# Editing a nanobody against a Hymenobacter STAS domain protein

Our target was a STAS domain-containing protein from Hymenobacter: MTTVFHELLPDSYLIILAPGSDEHSEAALAHRLRCAERSGKPEVWVDCSMLEELSNEAARLLWDSHYQLQEQFARLVLVHVAEPVKKVLLAQHLGPTPRIVPTLLDAARQAPATLRAEARARLLVHH

Our starting nanobody, numbered sequentially rather than by an antibody scheme: QVQLQESGGGLVQPGGSLRLSCAASGSIFGFAYMGWYRQAPGKQRELVAAIFELGIIIYADSVKGRFTISRDNAKNTVYLQMNSLKPEDTAVYYCTAVDTVTQQRYWGQGTQVTVSS

Structure prediction before any mutation:
């Protein structure tokens, strides 16, 4: 179903979703979202730029995490959500949607000041 | 419209090294990521490595520690340094990118990498 990568940033927990090929469950995504929820980060970013489709189970897990994070005064940010993926997410229709932004850079621009400074430094290229 | 052009493939002995390059040309607004997939005969195309905005890099477990992805933003070029090559790395390697603005996915035509004695 979905292969999952993660990165700890100063003020966010980044999850990157890639297409999987072997499982008929989203256990890896469920596990990673639980880790993100327990991380204490004010934001969890889920990058969807590698996805052309999303399973109904994955969509439900993302919505569940959205609500769990709100209870913790944190938030879920979805990054680069293509129309087929967005259709599956919106079919759940479970209330206010998670924040959706076009790019990781956009997520960083709206993050706490420390993360914005780090993101800006990473965009500078030394040759 | 964007074109991706791979280079650097070839025949190499086990334990050898190759460096793949992928140059992007055309109307480019920026890439959410650039990366490499590979496809061996009779197998599904699989992710090898990708480099995202903010300098974030991912690798497939099978290549981690042996392959290194990097990007030259000034040239819109991504590189894959492949060290300690194994026969299992034999595949056609495809460059891929997704435009940040249009969300369009692009693929190169692929370059053959063959690892054999």

Every structure and every effect on binding described here was computed, not measured.

## 1. Arg105→Leu

We began in the nanobody's CDR3, with the starting design as the reference. Arg105 formed a salt bridge with the target's Glu52 and hydrogen-bonded to the backbone of Ser49 and Met50. Our model suggested that Arg105→Leu hindered recognition of the target, so the reference stood.

Leucine still rested against Glu52, but the salt bridge and hydrogen bonds were gone. A hydrocarbon side chain was probably a poor partner for this acidic, polar patch.

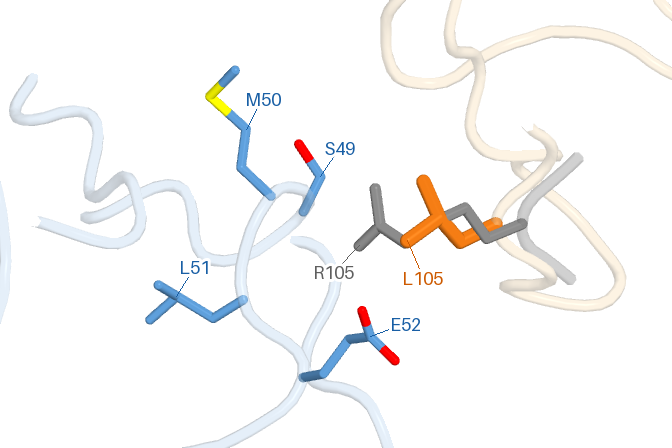
Arg105→Leu beside the target's Ser49, Met50 and Glu52, with the old side chain gray, the new one orange and target residues blue. In every panel, a dashed line is a polar contact in that particular model; only those that persist from model to model count as bonds in the text.

## 2. Val98→Gln

Val98, also in CDR3, lay against the target's His80. Set against the reference, the Val98→Gln variant was predicted to be an equivalent binder, and it was not kept.

Glutamine left His80 and only grazed the target's Ser49. Elsewhere, the nanobody gained one hydrogen bond to the target's backbone and lost another, so the changes may simply have cancelled.

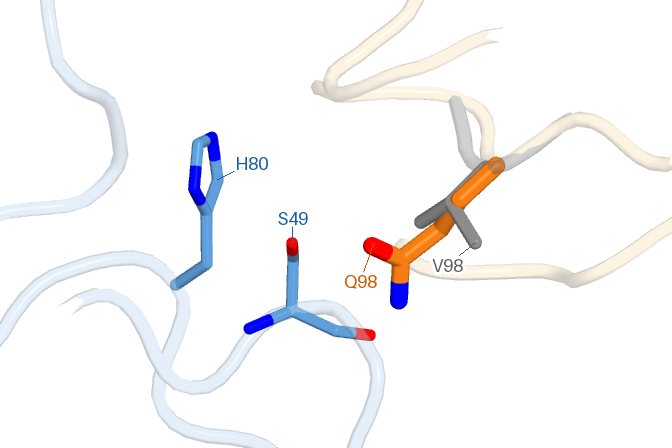
Val98→Gln with the target's Ser49 and His80.

## 3. Ala32→Ser

Over in CDR1, Ala32 just brushed the target's Ser49 and His80. Of the reference and the Ala32→Ser variant, the better predicted binder was the reference, which we retained.

Serine made similarly faint contacts, now with His80 and Thr103. Its hydroxyl found no hydrogen bond on the target, which may have been a cost, but the contacts did not really explain the decline.

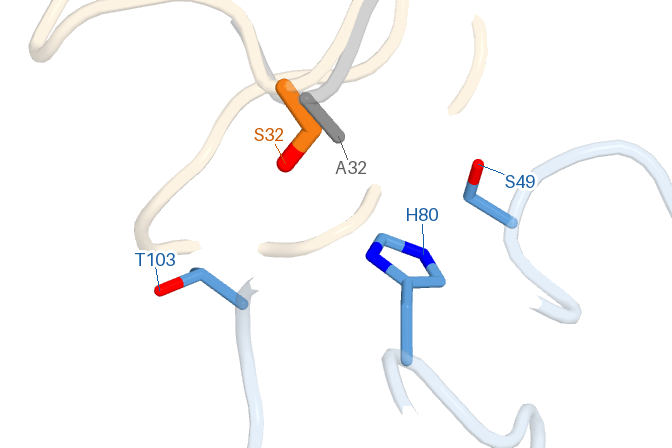
Ala32→Ser near the target's Ser49, His80 and Thr103.

## 4. Val98→Lys

Back in CDR3, the reference still had Val98 resting on the target's His80. From the model, one would have expected the Val98→Lys variant to bind more tightly, and it became the new reference.

Lysine kept the His80 contact, hydrogen-bonded to the backbone of the target's Ser49 and formed a salt bridge with Glu52. That apparently outweighed a few losses, including the bond from the nanobody's Arg105 to Ser49. Since glutamine had brought no gain, the likely advantage was a positive charge on a long, flexible stem.

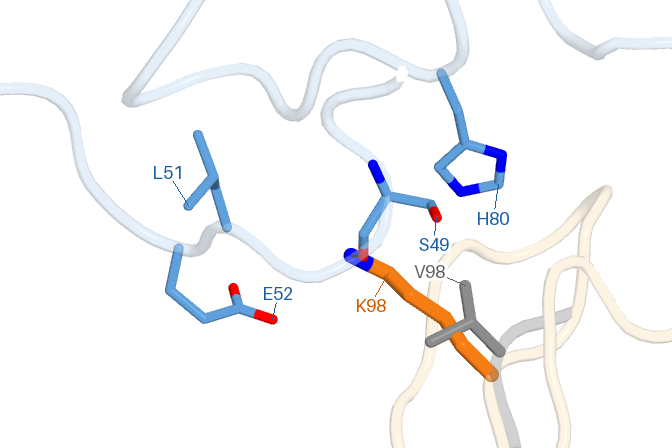
Val98→Lys among the target's Ser49, Glu52 and His80.

## 5. Ile56→Val

Next came CDR2, where Ile56 sat against Leu14 on a target strand. We evaluated Ile56→Val for its effect on binding, and the computed call was neutral. The reference kept isoleucine.

Valine held on to Leu14 and also met the target's Glu7. Both side chains are branched and hydrophobic, and the extra carbon seemed dispensable.

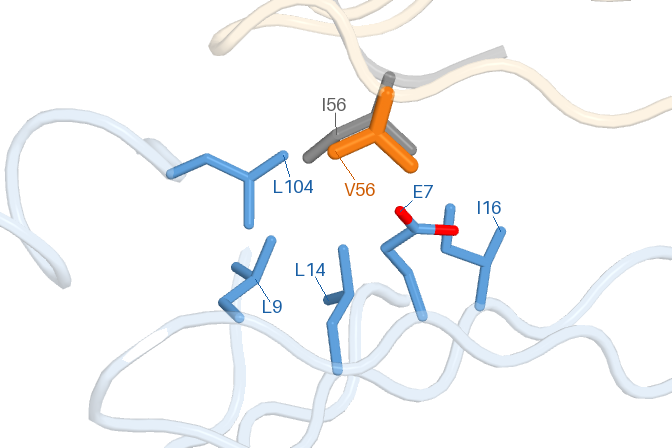
Ile56→Val facing the target's Glu7, Leu14 and Ile16.

## 6. Glu53→Thr

In the same loop, Glu53 lay against the target's Leu104 and hydrogen-bonded to its backbone. Applied to the reference, Glu53→Thr was predicted to be binding-neutral, and we left it behind.

The shorter threonine only skimmed the target's Thr103, Leu104 and Leu105. An attractive-looking hydrogen bond had vanished at no clear cost, perhaps because glutamate paid for it by giving up surrounding water.

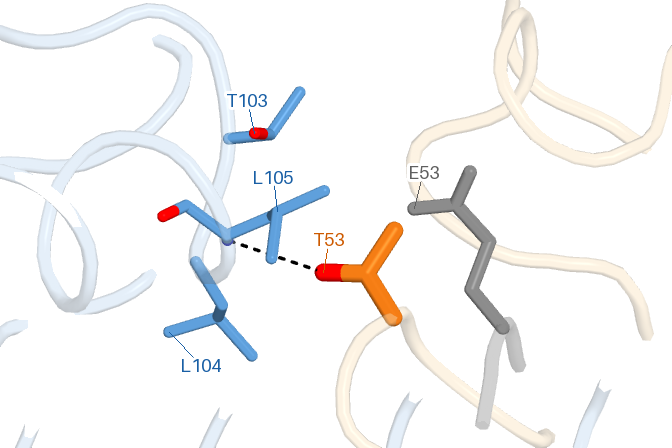
Glu53→Thr alongside the target's Thr103, Leu104 and Leu105.

## 7. Gln103→Tyr

The nanobody's Gln103, in CDR3, leaned on the target's His80. Our model suggested that Gln103→Tyr enhanced recognition of the target. The reference now carried Val98→Lys + Gln103→Tyr.

Tyrosine spread across the target's His80, Val81 and Ala82, and its broad, flat ring probably covered this loop better than glutamine could. Other nanobody residues engaged too: Ala32 settled against His80, Lys98 hydrogen-bonded to it, and Glu53 bonded to the backbone of the target's Leu105.

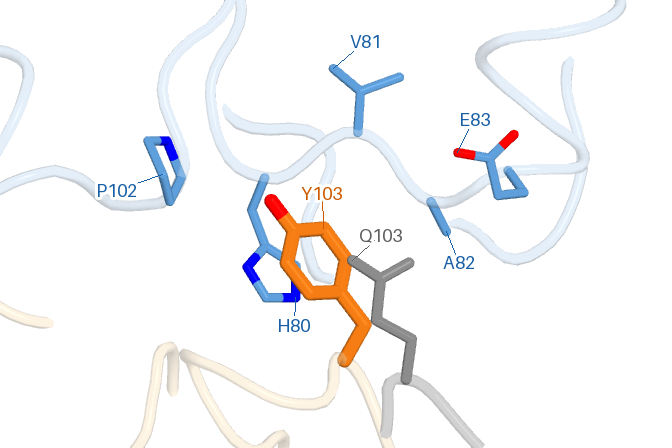
Gln103→Tyr at the target's His80, Val81 and Ala82.

## 8. Ile58→Pro

Ile58, in CDR2, nestled against Phe5 and Ile16 on the target's strands. The Ile58→Pro variant came out as an equivalent binder in the prediction, so the reference was unchanged.

Proline touched the same two residues, while minor contacts came and went elsewhere. Its nonpolar ring apparently served this hydrophobic surface well enough, despite the restriction proline puts on a backbone.

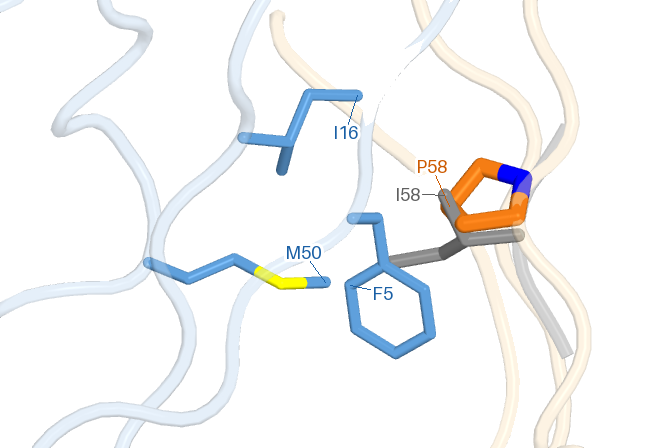
Ile58→Pro opposite the target's Phe5, Ile16 and Met50.

## 9. Glu53→Phe

We returned to CDR2's Glu53, which by now touched the target's Leu104 and Leu105 and hydrogen-bonded to both backbones. Between the reference and the Glu53→Phe variant, the model preferred the reference, and glutamate stayed.

Phenylalanine kept only the contact with Leu105, and the nanobody's Lys98 lost its bond to the target's His80. Threonine had been tolerated without backbone bonds, albeit in an earlier reference, so their loss was probably not the whole story. A bulky, nonpolar ring may have fitted poorly beside exposed helix backbone.

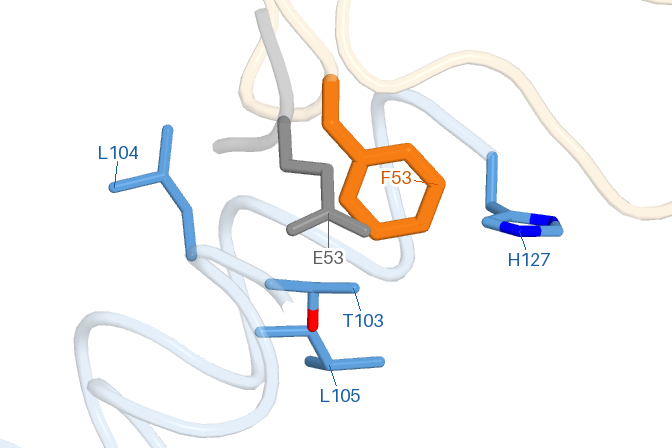
Glu53→Phe near the target's Thr103, Leu104 and Leu105.

## 10. Tyr33→Asn

Tyr33, in CDR1, covered the target's Ser49 and Met50. One would have expected the Tyr33→Asn variant, as modelled, to bind about as tightly as the reference. It was not adopted.

Asparagine traded that packing for a hydrogen bond to Ser49. Meanwhile the nanobody's Ala50 met Met50, Arg105 bonded to the Ser49 backbone, and Lys98 recovered a salt bridge with the target's Glu52 that had lapsed. Together these plausibly made up for the missing ring.

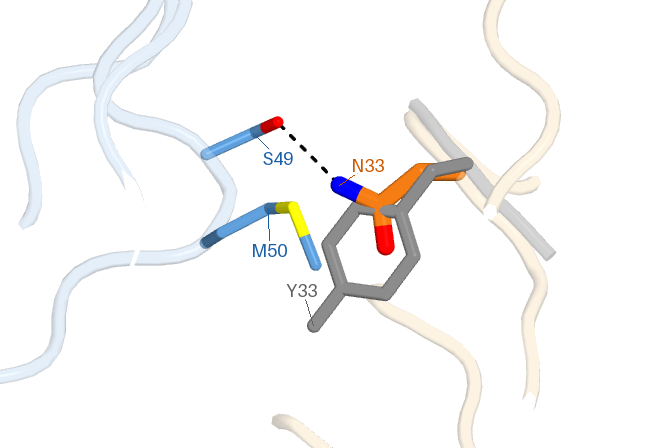
Tyr33→Asn by the target's Ser49 and Met50.

## 11. Arg105→Lys

In the reference of this round, CDR3's Arg105 lay against the target's Glu52 and formed a salt bridge with it. The predicted effect of Arg105→Lys on binding was judged neutral, and arginine remained.

Lysine preserved the salt bridge, though with less packing. Recall that leucine had lost the bridge and fared worse: positive charge seemed to matter more here than arginine's particular shape.

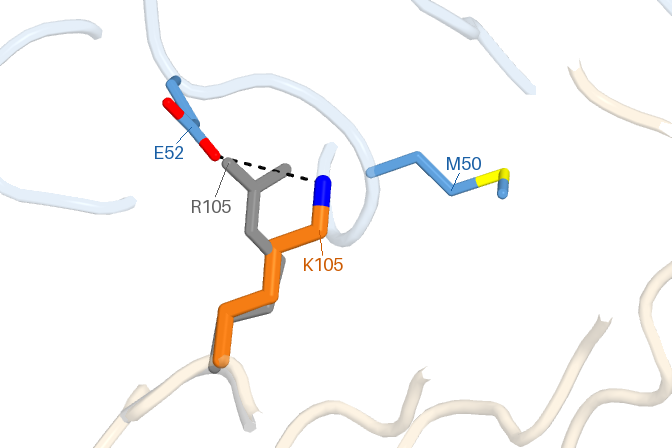
Arg105→Lys with the target's Met50 and Glu52.

## 12. Tyr103→Ile

The nanobody's Tyr103 spanned the target's His80, Val81 and Ala82. In the model, Tyr103→Ile disfavored binding relative to the reference, so it was dropped.

Isoleucine reached His80 and Ala82 but missed Val81. His80 also lost its contact with the nanobody's Ala32 and its hydrogen bond with Lys98. Hydrophobicity alone seemed insufficient without the reach and flat face of the ring.

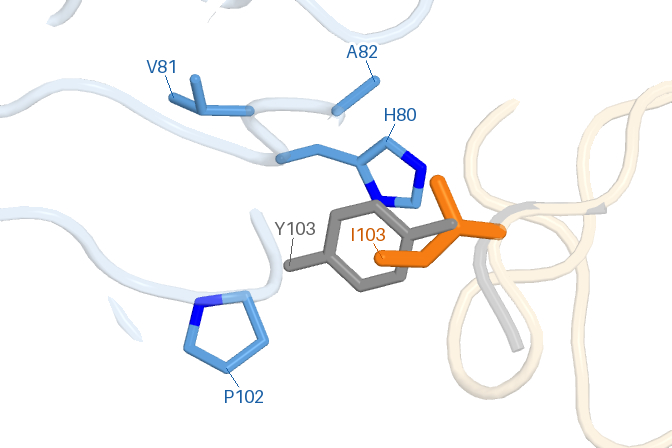
Tyr103→Ile over the target's His80, Val81 and Ala82.

## 13. Tyr59→Met

Tyr59, in CDR2, had only a glancing contact with the target's Phe5. Our model suggested that Tyr59→Met did not affect recognition of the target, and the reference stood.

Methionine was just as distant, so this position probably contributed little. The bond between the nanobody's Lys98 and the target's His80 disappeared here too, a hint that it was not decisive by itself.

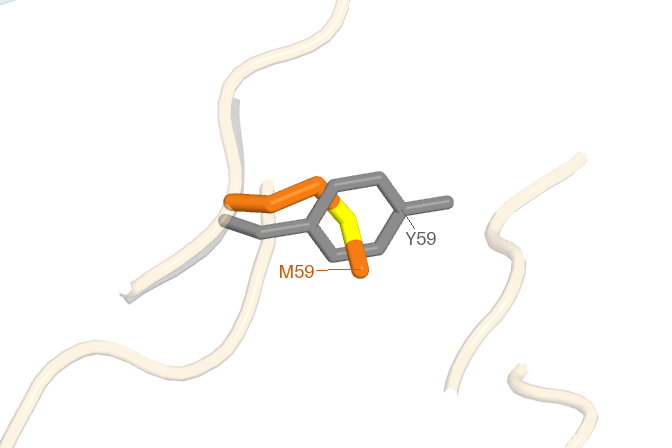
Tyr59→Met, with no target residue close enough to be drawn.

## 14. Ala50→Trp

The nanobody's Ala50, in CDR2, lay at the very limit of contact with the target's Met50. Compared with the reference, the Ala50→Trp variant was predicted to be a far weaker binder, and we discarded it.

Tryptophan did pack against Met50, and several new contacts appeared elsewhere. But the nanobody's Tyr33 shifted from Met50 to the target's His80, while Ala32 lost His80. Met50 was already surrounded by nanobody side chains, so the large ring probably crowded a well-filled space. New contacts did not guarantee a better fit.

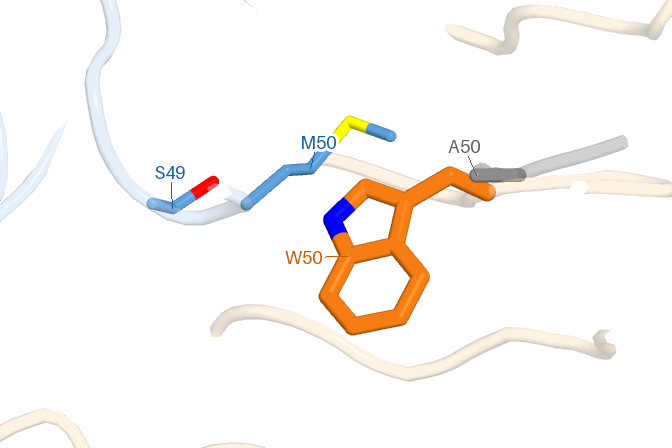
Ala50→Trp next to the target's Ser49 and Met50.

## 15. Thr100→Ser

In CDR3, Thr100 rested on the target's Thr103. Of the reference and the Thr100→Ser variant, neither was the better predicted binder, so threonine stayed.

Lacking the methyl group, serine only brushed the target's His80, Pro102 and Thr103, and the nanobody's Ala32 slipped off His80. These small contacts apparently carried little weight.

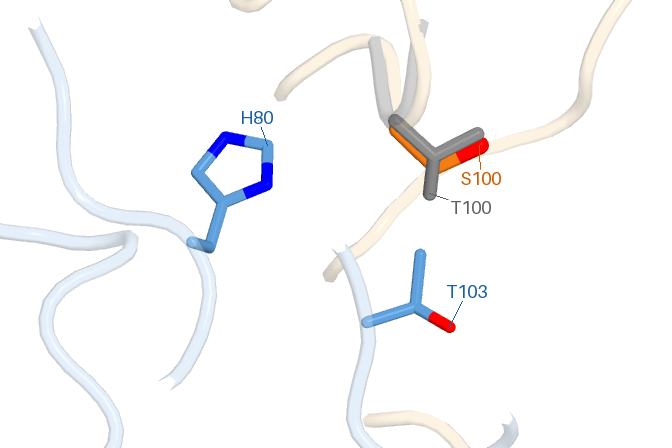
Thr100→Ser near the target's His80 and Thr103.

## 16. Tyr103→Thr

We came again to the nanobody's Tyr103, lying across the target's His80, Val81 and Ala82. The model led us to expect the Tyr103→Thr variant to bind more weakly than the reference, which kept its tyrosine.

Threonine scarcely reached His80, and the nanobody's Ala32 and Lys98 lost the same interactions as with isoleucine. Lys98 regained its salt bridge with the target's Glu52, apparently without making up the difference. Like glutamine and isoleucine, threonine probably covered too little of the loop.

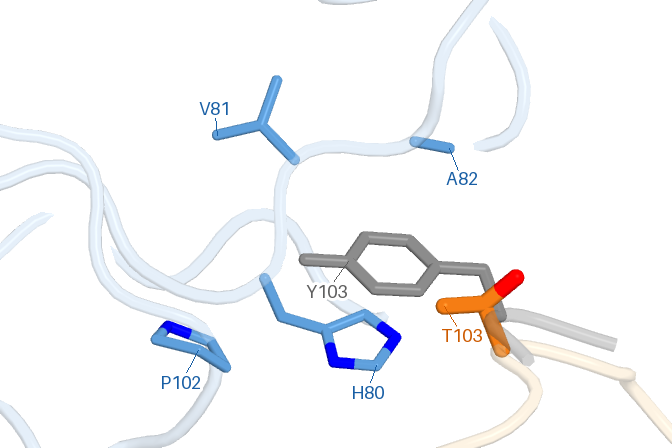
Tyr103→Thr at the target's His80, Val81 and Ala82.

## 17. Ala32→Asn

CDR1's Ala32 now sat against the target's His80. We assessed Ala32→Asn for its effect on binding, and the predicted call was neutral. It was not carried forward.

Asparagine packed against the target's Ser49 and His80 and hydrogen-bonded to His80 and the Pro102 backbone, while the nanobody's Lys98 lost its own bond to His80. Finding partners may have let asparagine break even where serine had not, although the two were tried in different references.

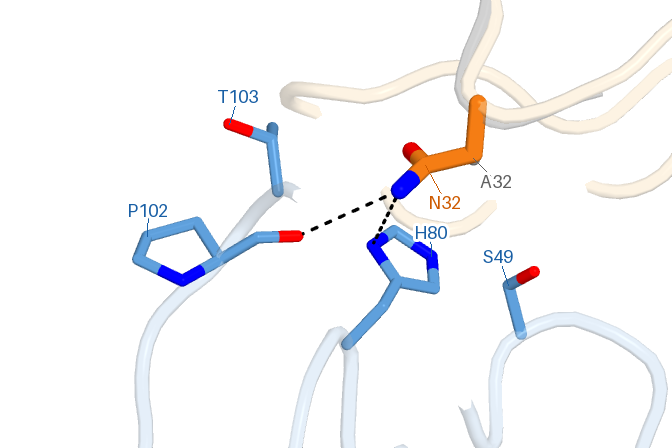
Ala32→Asn among the target's Ser49, His80 and Pro102.

## What this target wanted from a binder

The best design carried Val98→Lys + Gln103→Tyr. It had a confidently modelled interface and was predicted to bind far better than the start.

Its sequence was: QVQLQESGGGLVQPGGSLRLSCAASGSIFGFAYMGWYRQAPGKQRELVAAIFELGIIIYADSVKGRFTISRDNAKNTVYLQMNSLKPEDTAVYYCTAKDTVTYQRYWGQGTQVTVSS

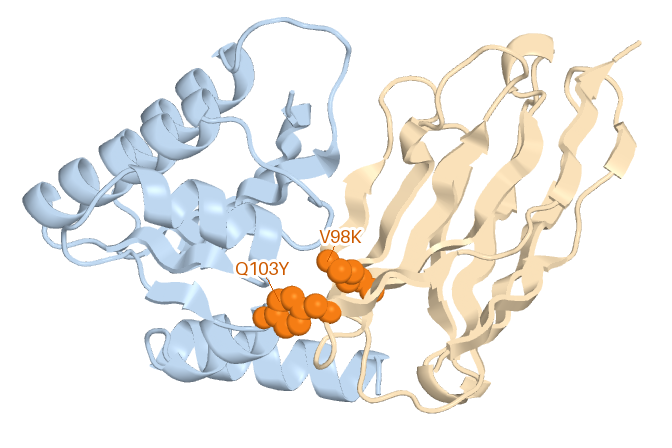
The final complex, with the target pale blue, the nanobody pale orange and the side chains of Val98→Lys + Gln103→Tyr as orange spheres.

The predictions favored three features in CDR3. Position 103 did best with tyrosine's broad ring across the target's His80, Val81 and Ala82. Position 98 did best with lysine, which in the final model bonded to His80 and the Ser49 backbone, its salt bridge to Glu52 having come and gone. Position 105 called for a positive charge, arginine or lysine, opposite Glu52.

The rest of the interface was largely hydrophobic. The nanobody's Tyr33, Tyr37, Leu47 and Phe52 surrounded the target's Met50, while Leu54 met Leu104, and Ile56 and Ile58 lay on the strands. Of these, only positions 33, 56 and 58 were edited, and each tolerated a smaller replacement.

The predictions argued most strongly against bulk at nanobody position 50, where alanine was far preferable to tryptophan. They also disfavored phenylalanine at 53, serine at 32, an uncharged leucine at 105, and short, branched side chains in place of the ring at 103.